Design review of a nanobody against the bacterial toxin RelE

The site on RelE poses a problem of mixed chemistry. It is a mostly helical surface where hydrophobic side chains lie beside arginines, a glutamate and small polar residues, so a binder has to cover the greasy parts without stranding the charges. Nothing here has been assayed: the structures and all effects on binding are a model's predictions.

The target sequence is: MAYYNVIWRTSAERELRRLPREAITNMVALAAALANDPFPRGVTKLAGTEHTWRLRSGDYRLIYSVAGEALVVEIVRVGHRKEVYR

The starting nanobody is: QVQLQESGGGLVQPGGSLRLSCAASGLSFSALEWSWYRQAPGKERELVATTFSNVNFIQYADSVKGRFTISRDNAKNTVSLQMNSLKPEDTAVYYCNLIELTRNRLLDYWGQGTQVTVSS

Here is the predicted structure of the unmutated complex.
């Protein structure tokens, strides 16, 4: 069973700091789980991309890319649903 | 089954330092998030500092930035809080908090608290 290295883009870390505390904990937990399963139930592929995916928790979204050959998941964006797609 | 044990509290003069420690026992999965909270008499419990195991950032309450440093030792399942330049307003019971990520749930654990008193 493959295990992925989950990394955070510096800009995503900055976005995370602006979220309410409970949302921070939930987003970090979702990201941590991707190491064992980068395509969990509820994931959506972002239109117009080949390697970019979205998970949601309440009003918040986690956007990440998967490099399957390198076994890397990169967290690209995190934020409120109204802001995260810009 | 998970138990948190704080240590390091006590009485100290203004300007002094203390180091709090918290050790977790009985952990079945990895710690996701360690936090220190404090509660002064007549006030609500407030967050002091937080560190995460799987992302490289730390948060501090504005009132303690530059004076307090949180650190963790994942191998020993411990978290510490170095408190420098202590002020009377830092007087409180300090609580260790751990969030464990199981297969698909967050489990929240609290220590019993350790008293910090800053007084002349």
């Amino acid at each position: 069973m493959a295990y992925y290295n989950v990394i955070w883009r510096t800009s995503a870390e900055r976005e995370l700091r602006r979220l309410p505390r409970e949302a921070i904990t939930n987003m970090v937990a979702l990201a941590a789980a991707l190491a064992n399963d980068p395509f969990p139930r509820g994931v959506t592929k972002l239109a117009g991309t080949e390697h970019t995916w979205r998970l949601r928790s309440g009003d918040y979204r986690l956007i990440y890319s998967v490099a399957g050959e390198a076994l890397v998941v990169e967290i690209v964006r995190v934020g409120h649903r109204k802001e995260v797609y810009r | 089954q998970v138990q948190l044990q704080e240590s390091g509290g006590g009485l100290v003069q203004p300007g002094g330092s203390l180091r709090l420690s918290c050790a977790a026992s009985g952990l079945s999965f990895s710690a996701l998030e360690w936090s220190w909270y404090r509660q002064a008499p007549g006030k609500e419990r407030e967050l002091v500092a937080t560190t995460f195991s799987n992302v490289n950032f730390i948060q501090y309450a504005d009132s303690v930035k530059g004076r307090f440093t949180i650190s963790r030792d994942n191998a020993k399942n411990t978290v510490s809080l170095q408190m420098n330049s202590l002020k009377p307003e830092d007087t409180a019971v300090y609580y260790c908090n751990l969030i464990e990520l199981t297969r698909n749930r967050l489990l929240d654990y609290w220590g019993q608290g350790t008293q910090v008193t800053v007084s002349s």

Residues are numbered sequentially along each chain, not by an antibody scheme. At the start, the binder's Glu33, Ser35, Tyr37 and Leu47 gather around the target's Arg21, while Phe52, Val55 and Phe57 of CDR2 cover a largely hydrophobic patch that includes the target's Trp8, Leu16, Ile24 and Val28. Each candidate is made from, and compared with, the best design so far, called the parent.

Alanine in place of Val55 in CDR2 gives a large predicted loss. The valine rests against the target's Trp8, Glu13, Leu16 and Val28, whereas the candidate cannot be placed reliably on RelE. A lone methyl group is probably too small to fill this space.

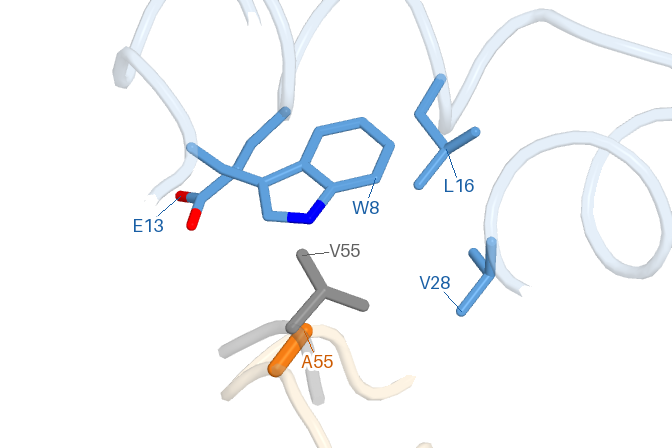
Alanine in place of Val55, overlaid on the parent's pose by the target's Trp8, Glu13, Leu16 and Val28, with the old side chain gray, the new one orange and target residues blue. Dashes in these pictures mark polar contacts in a single prediction; the text goes by what most predictions agree on, which may be fewer bonds.

With lysine in place of Leu32 and tyrosine in place of Glu33, both in CDR1, computed binding goes down sharply. In the parent, Leu32 lies against the target's Val28 and Ala29, and Glu33 forms a salt bridge to its Arg21 and a hydrogen bond to its Thr25. The candidate has no dependable binding mode. Adding a charge beside nonpolar residues and removing an arginine's partner could each do harm, and their effects cannot be separated here.

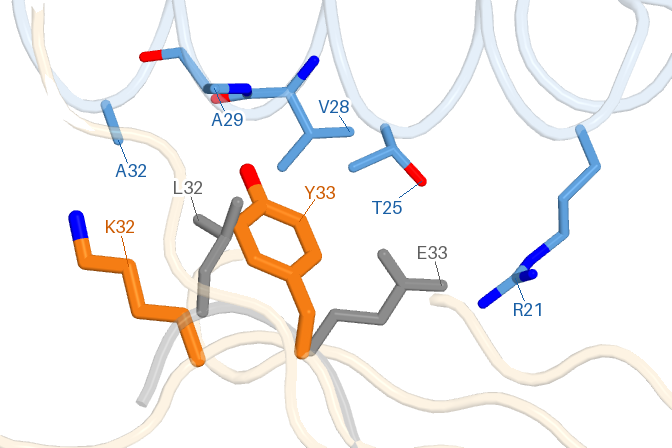
Lysine in place of Leu32 and tyrosine in place of Glu33, overlaid on the parent's pose by the target's Arg21, Thr25, Val28, Ala29 and Ala32.

Phenylalanine in place of Glu33 makes a far poorer predicted binder, whose position on the target is uncertain. The ring can neither balance the charge of the target's Arg21 nor hydrogen-bond to Thr25 as the glutamate does, and its bulk may add to the cost.

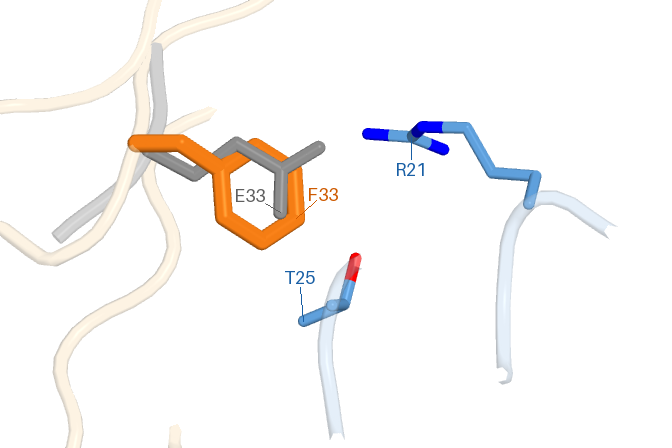
Phenylalanine in place of Glu33, overlaid on the parent's pose by the target's Arg21 and Thr25.

Arginine in place of Asn56 in CDR2 leaves computed binding about level. The asparagine only brushes the target's Glu13 and Arg17, and the arginine only brushes Glu13. Opposite charges are close, but no salt bridge appears, and the parent is retained.

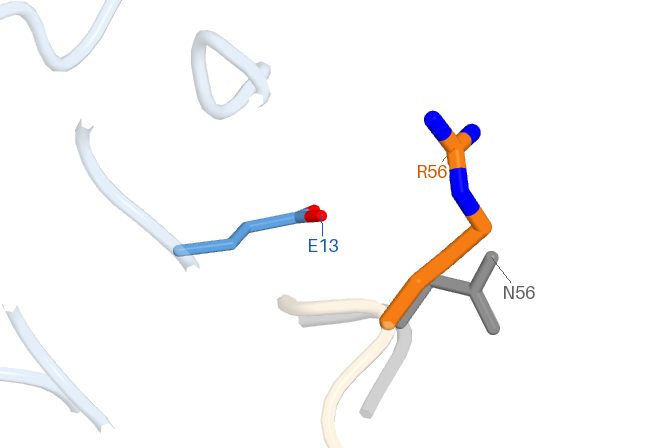
Arginine in place of Asn56, with the target's Glu13.

For aspartate in place of Asn56, the predicted effect is negative. The asparagine's contacts are marginal, yet this candidate lacks a trustworthy bound arrangement. Since aspartate has nearly the same shape, repulsion from the target's Glu13 is a plausible cause.

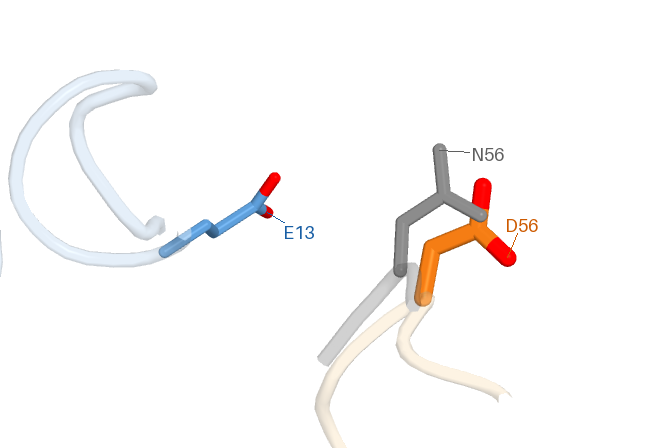
Aspartate in place of Asn56, with the target's Glu13.

Glutamine in place of Glu33 brings a large predicted loss, and the model cannot settle on a complex. Glutamine keeps the glutamate's length and can still form hydrogen bonds, but it cannot make the salt bridge to the target's Arg21. This points to the charge itself as what the position needs.

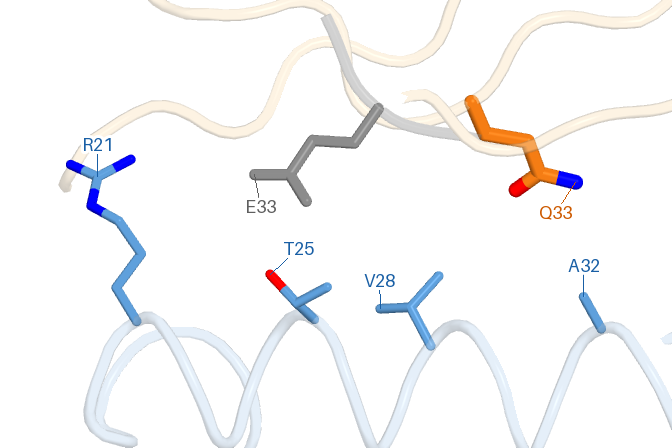
Glutamine in place of Glu33, with the target's Arg21, Thr25, Val28 and Ala32.

Proline in place of Leu107 in CDR3 gives a predicted gain. Neither residue makes lasting contact with RelE. Elsewhere, the binder's Asn56 gains a backbone hydrogen bond to the target's Arg17, and its Val55 loses touch with Glu13. Proline restricts the backbone and may steady the loop, but the contacts do not establish a cause. This candidate becomes the parent.

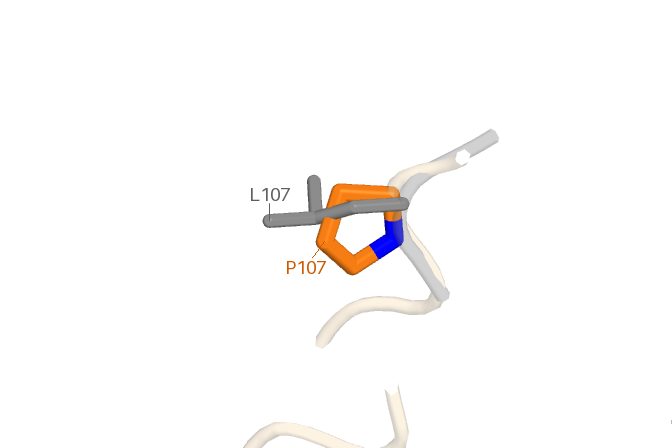
Proline in place of Leu107, with no target residue near enough to be drawn.

With threonine in place of Ser35 in CDR1, the predicted effect is neutral. Both hydroxyls hydrogen-bond to the target's Arg21, so the extra methyl seems to be tolerated. A backbone hydrogen bond from the binder's Ile58 to the target's Arg17 also shows up, with no net benefit. Ser35 stays.

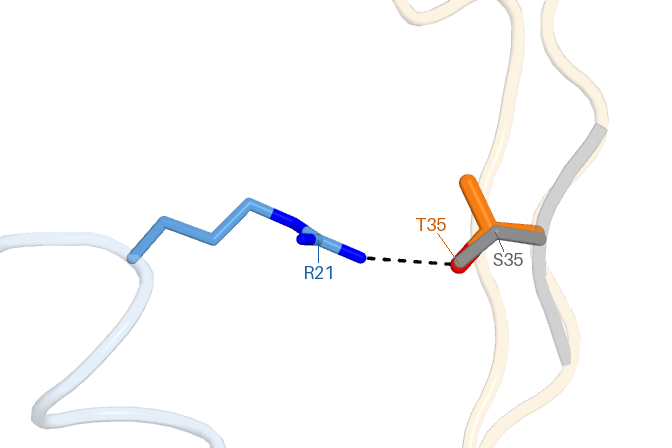
Threonine in place of Ser35, with the target's Arg21.

Computed binding goes down steeply with leucine in place of Glu33. Leucine leans on the target's Thr25 but supplies neither the hydrogen bond to it nor the salt bridge to Arg21. The binder's Tyr37 also loses its hydrogen bond to Arg21, and Leu32 leaves Val28 and Ala29, while a new contact between its Arg103 and the target's Ala33 does not compensate. The glutamate appears to hold its neighbors in position as well.

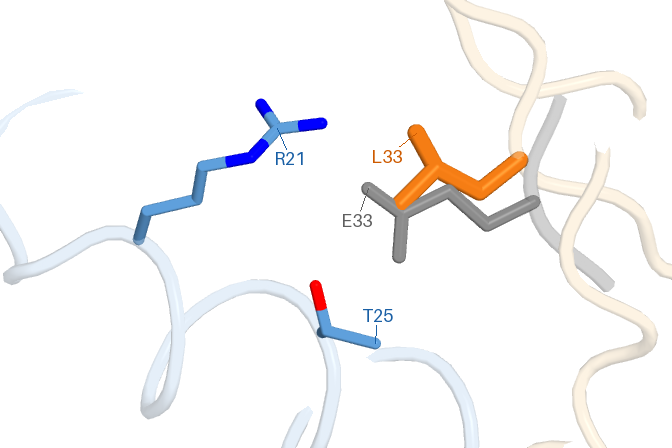
Leucine in place of Glu33, with the target's Arg21 and Thr25.

Glutamine in place of Leu106 in CDR3 makes a poorer predicted binder. Both side chains sit against the target's Ala29, so the contact survives but changes character. An alanine methyl offers an amide no hydrogen bond, which probably makes leucine the better match.

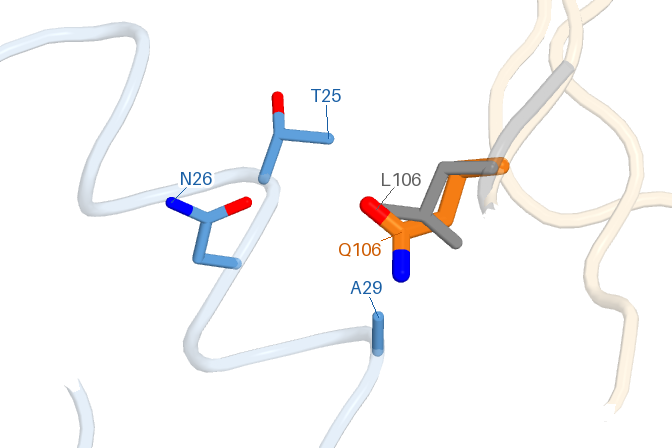
Glutamine in place of Leu106, with the target's Thr25, Asn26 and Ala29.

With phenylalanine in place of Val55, computed binding goes up. The parent's valine touches the target's Trp8, Leu16 and Val28, and the ring keeps these while also reaching Glu13. The backbone hydrogen bond to the target's Arg17 passes from the binder's Asn56 to Ile58, and Leu32 loses contact with Val28. Together with the alanine result, this suggests a space that rewards hydrophobic bulk. Phe55 joins Pro107 in the new parent.

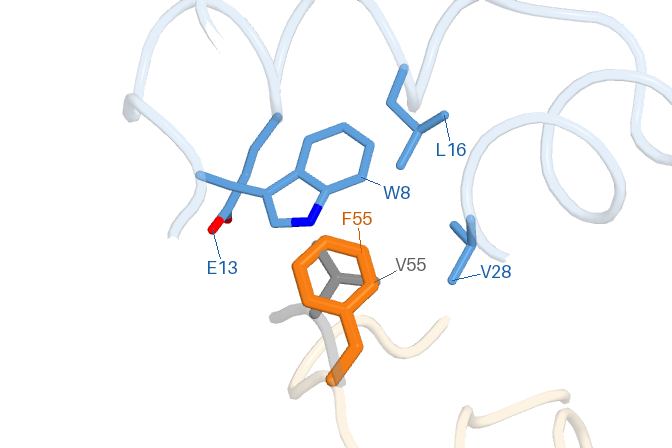
Phenylalanine in place of Val55, with the target's Trp8, Glu13, Leu16 and Val28.

For aspartates in place of both Phe57 and Gln59 in CDR2, the predicted effect is strongly negative, and no reliable complex emerges. Phe57 lies across the target's Leu16, Arg17 and Ile24, while Gln59 grazes Arg17 and Ile24. Acids might seem suited to a nearby arginine, but they make poor cover for leucine and isoleucine. Either substitution could contribute to the loss.

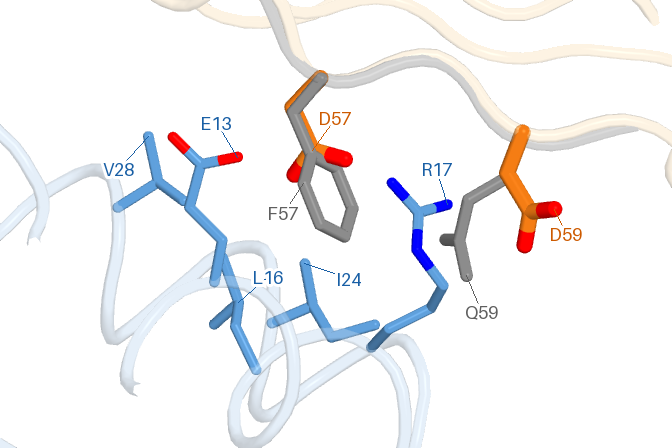
Aspartates in place of Phe57 and Gln59, overlaid on the parent's pose by the target's Glu13, Leu16, Arg17, Ile24 and Val28.

Serine in place of Phe29 in CDR1, combined with leucine in place of Phe52 in CDR2, yields a large predicted loss. Phe29 has no persistent contact with RelE, whereas Phe52 covers the target's Ile24, Thr25 and Val28. The candidate's placement is unresolved. Leucine may cover that surface less well, or serine may weaken the binder's own loop packing.

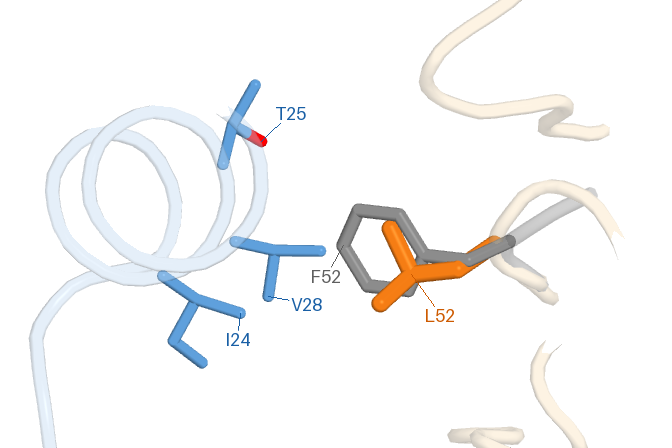
Leucine in place of Phe52, overlaid on the parent's pose by the target's Ile24, Thr25 and Val28.

Alanine in place of Gln59 makes a much poorer predicted binder. The glutamine's light touch on the target's Arg17 and Ile24 disappears, and with it go the contact of the binder's Phe57 with Leu16 and the backbone hydrogen bond of Ile58 to Arg17. Gln59 probably supports this stretch of CDR2, so faint direct contact need not mean that a residue is dispensable.

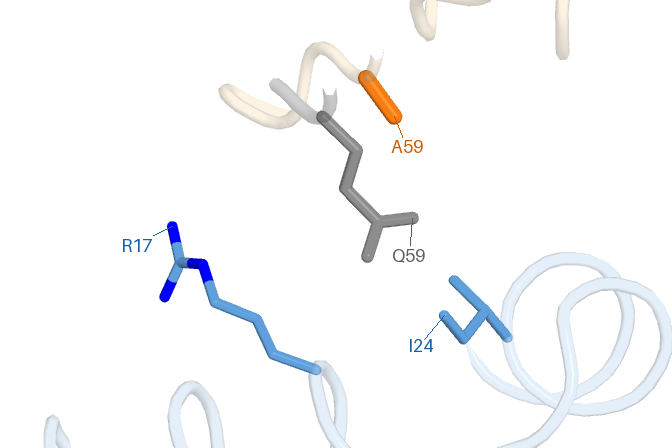
Alanine in place of Gln59, with the target's Arg17 and Ile24.

With glutamate in place of Ser35 and glutamine in place of Phe57, computed binding goes far down, and the model finds no convincing fit. The pair removes the hydroxyl that bonds to the target's Arg21 and the ring that covers Leu16, Arg17 and Ile24. Glutamate could crowd the binder's Glu33, and glutamine is a polar substitute for the ring, but the loss cannot be assigned to one alone.

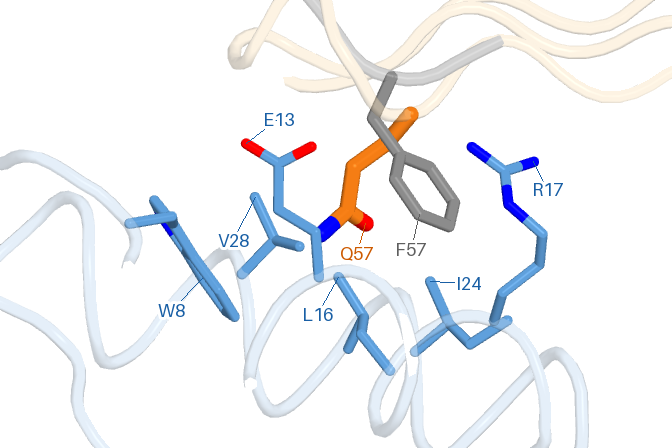
Glutamine in place of Phe57, overlaid on the parent's pose by the target's Trp8, Glu13, Leu16, Arg17, Ile24 and Val28.

Methionine in place of Phe52 produces a large predicted loss, with no well-defined bound position. Methionine is hydrophobic but flexible and narrow. As with the leucine tried earlier, the likely shortcoming is the lack of a broad, rigid face to lay over the target's Ile24, Thr25 and Val28.

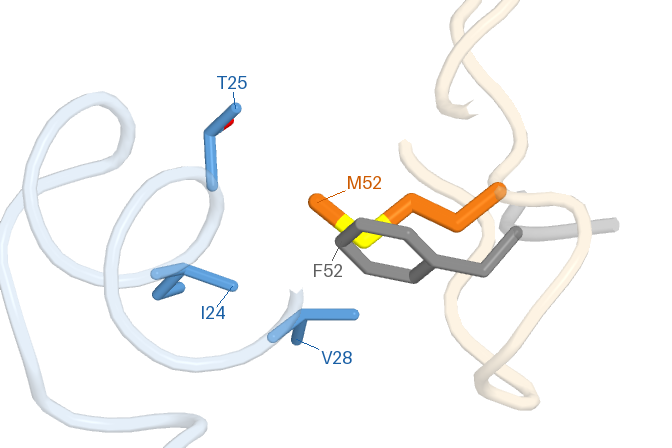
Methionine in place of Phe52, with the target's Ile24, Thr25 and Val28.

Serine in place of Thr50 in CDR2, together with phenylalanine in place of Leu101 in CDR3, makes a better predicted binder. The threonine only skims the target's Arg21, whereas the serine hydrogen-bonds to it. The leucine reaches the target's Ala29, whereas the ring extends over Ala29, Ala32 and Ala33, whose small side chains leave the helix face open. Either change or both may account for the gain, and both are carried forward.

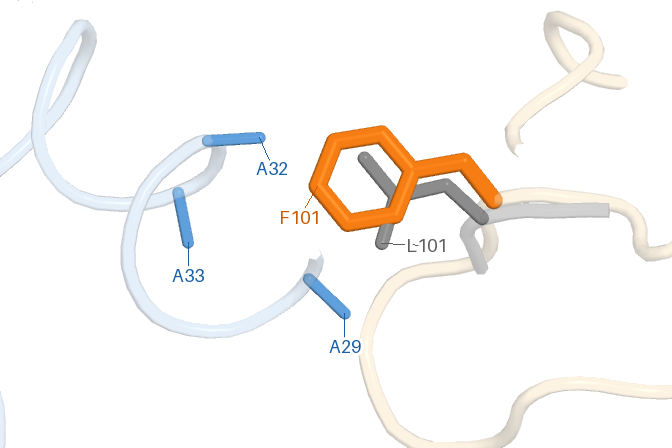
Phenylalanine in place of Leu101, with the target's Ala29, Ala32 and Ala33.

For asparagine in place of Phe57, the predicted effect is heavily negative, and the candidate cannot be positioned with confidence. A short amide is unlikely to cover the target's Leu16, Arg17 and Ile24 as the ring does. This single substitution suggests that removing the ring could by itself explain the earlier losses with aspartate and glutamine here.

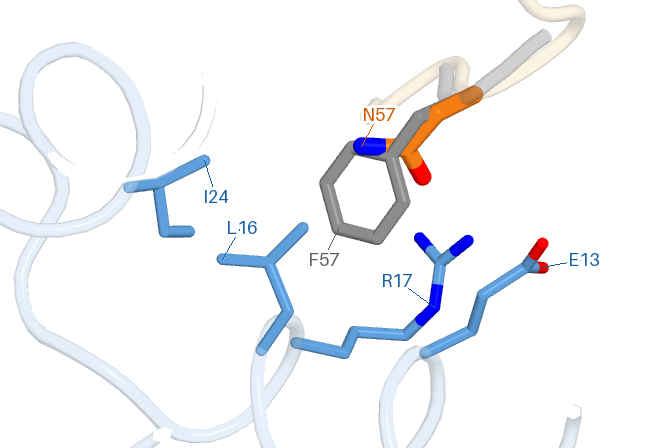
Asparagine in place of Phe57, overlaid on the parent's pose by the target's Glu13, Leu16, Arg17 and Ile24.

The best design overall carries Ser50, Phe55, Phe101 and Pro107. It is a far better predicted binder than the starting nanobody, and its interface is modelled with confidence.

Its sequence is: QVQLQESGGGLVQPGGSLRLSCAASGLSFSALEWSWYRQAPGKERELVASTFSNFNFIQYADSVKGRFTISRDNAKNTVSLQMNSLKPEDTAVYYCNLIEFTRNRLPDYWGQGTQVTVSS

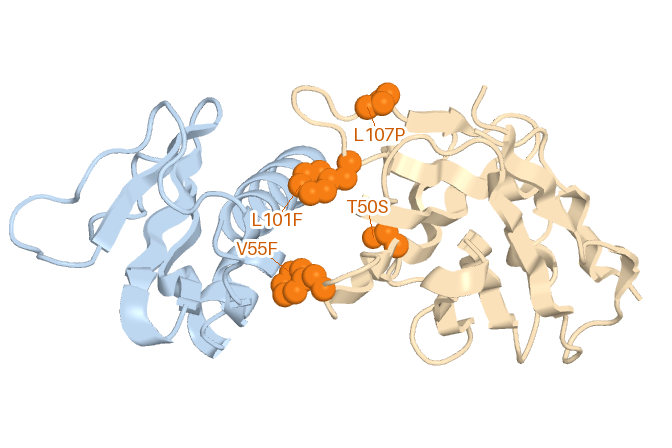
The whole final complex, with RelE pale blue, the nanobody pale orange and the side chains that differ from the start as orange spheres.

Around the target's Arg21, the predictions favor a negative charge at binder position 33, which also serves Thr25, supported by hydroxyls from Ser35 or Thr35, Tyr37 and Ser50. Over the target's Trp8, Leu16, Ile24 and Val28, they favor aromatic rings at binder positions 52, 55 and 57, with Gln59 retained beside the Ile58 backbone bond to Arg17. Along the target's Ala29, Ala32 and Ala33, they favor nonpolar cover from Leu32, Leu106 and Phe101, although the benefit of Phe101 is seen only together with Ser50. Proline is preferred to leucine at binder position 107, away from the interface. The predictions argue against neutralizing Glu33, giving up the ring at 52 or 57, shortening 55 or 59 to alanine, and placing an acid at 56 or a polar amide at 106.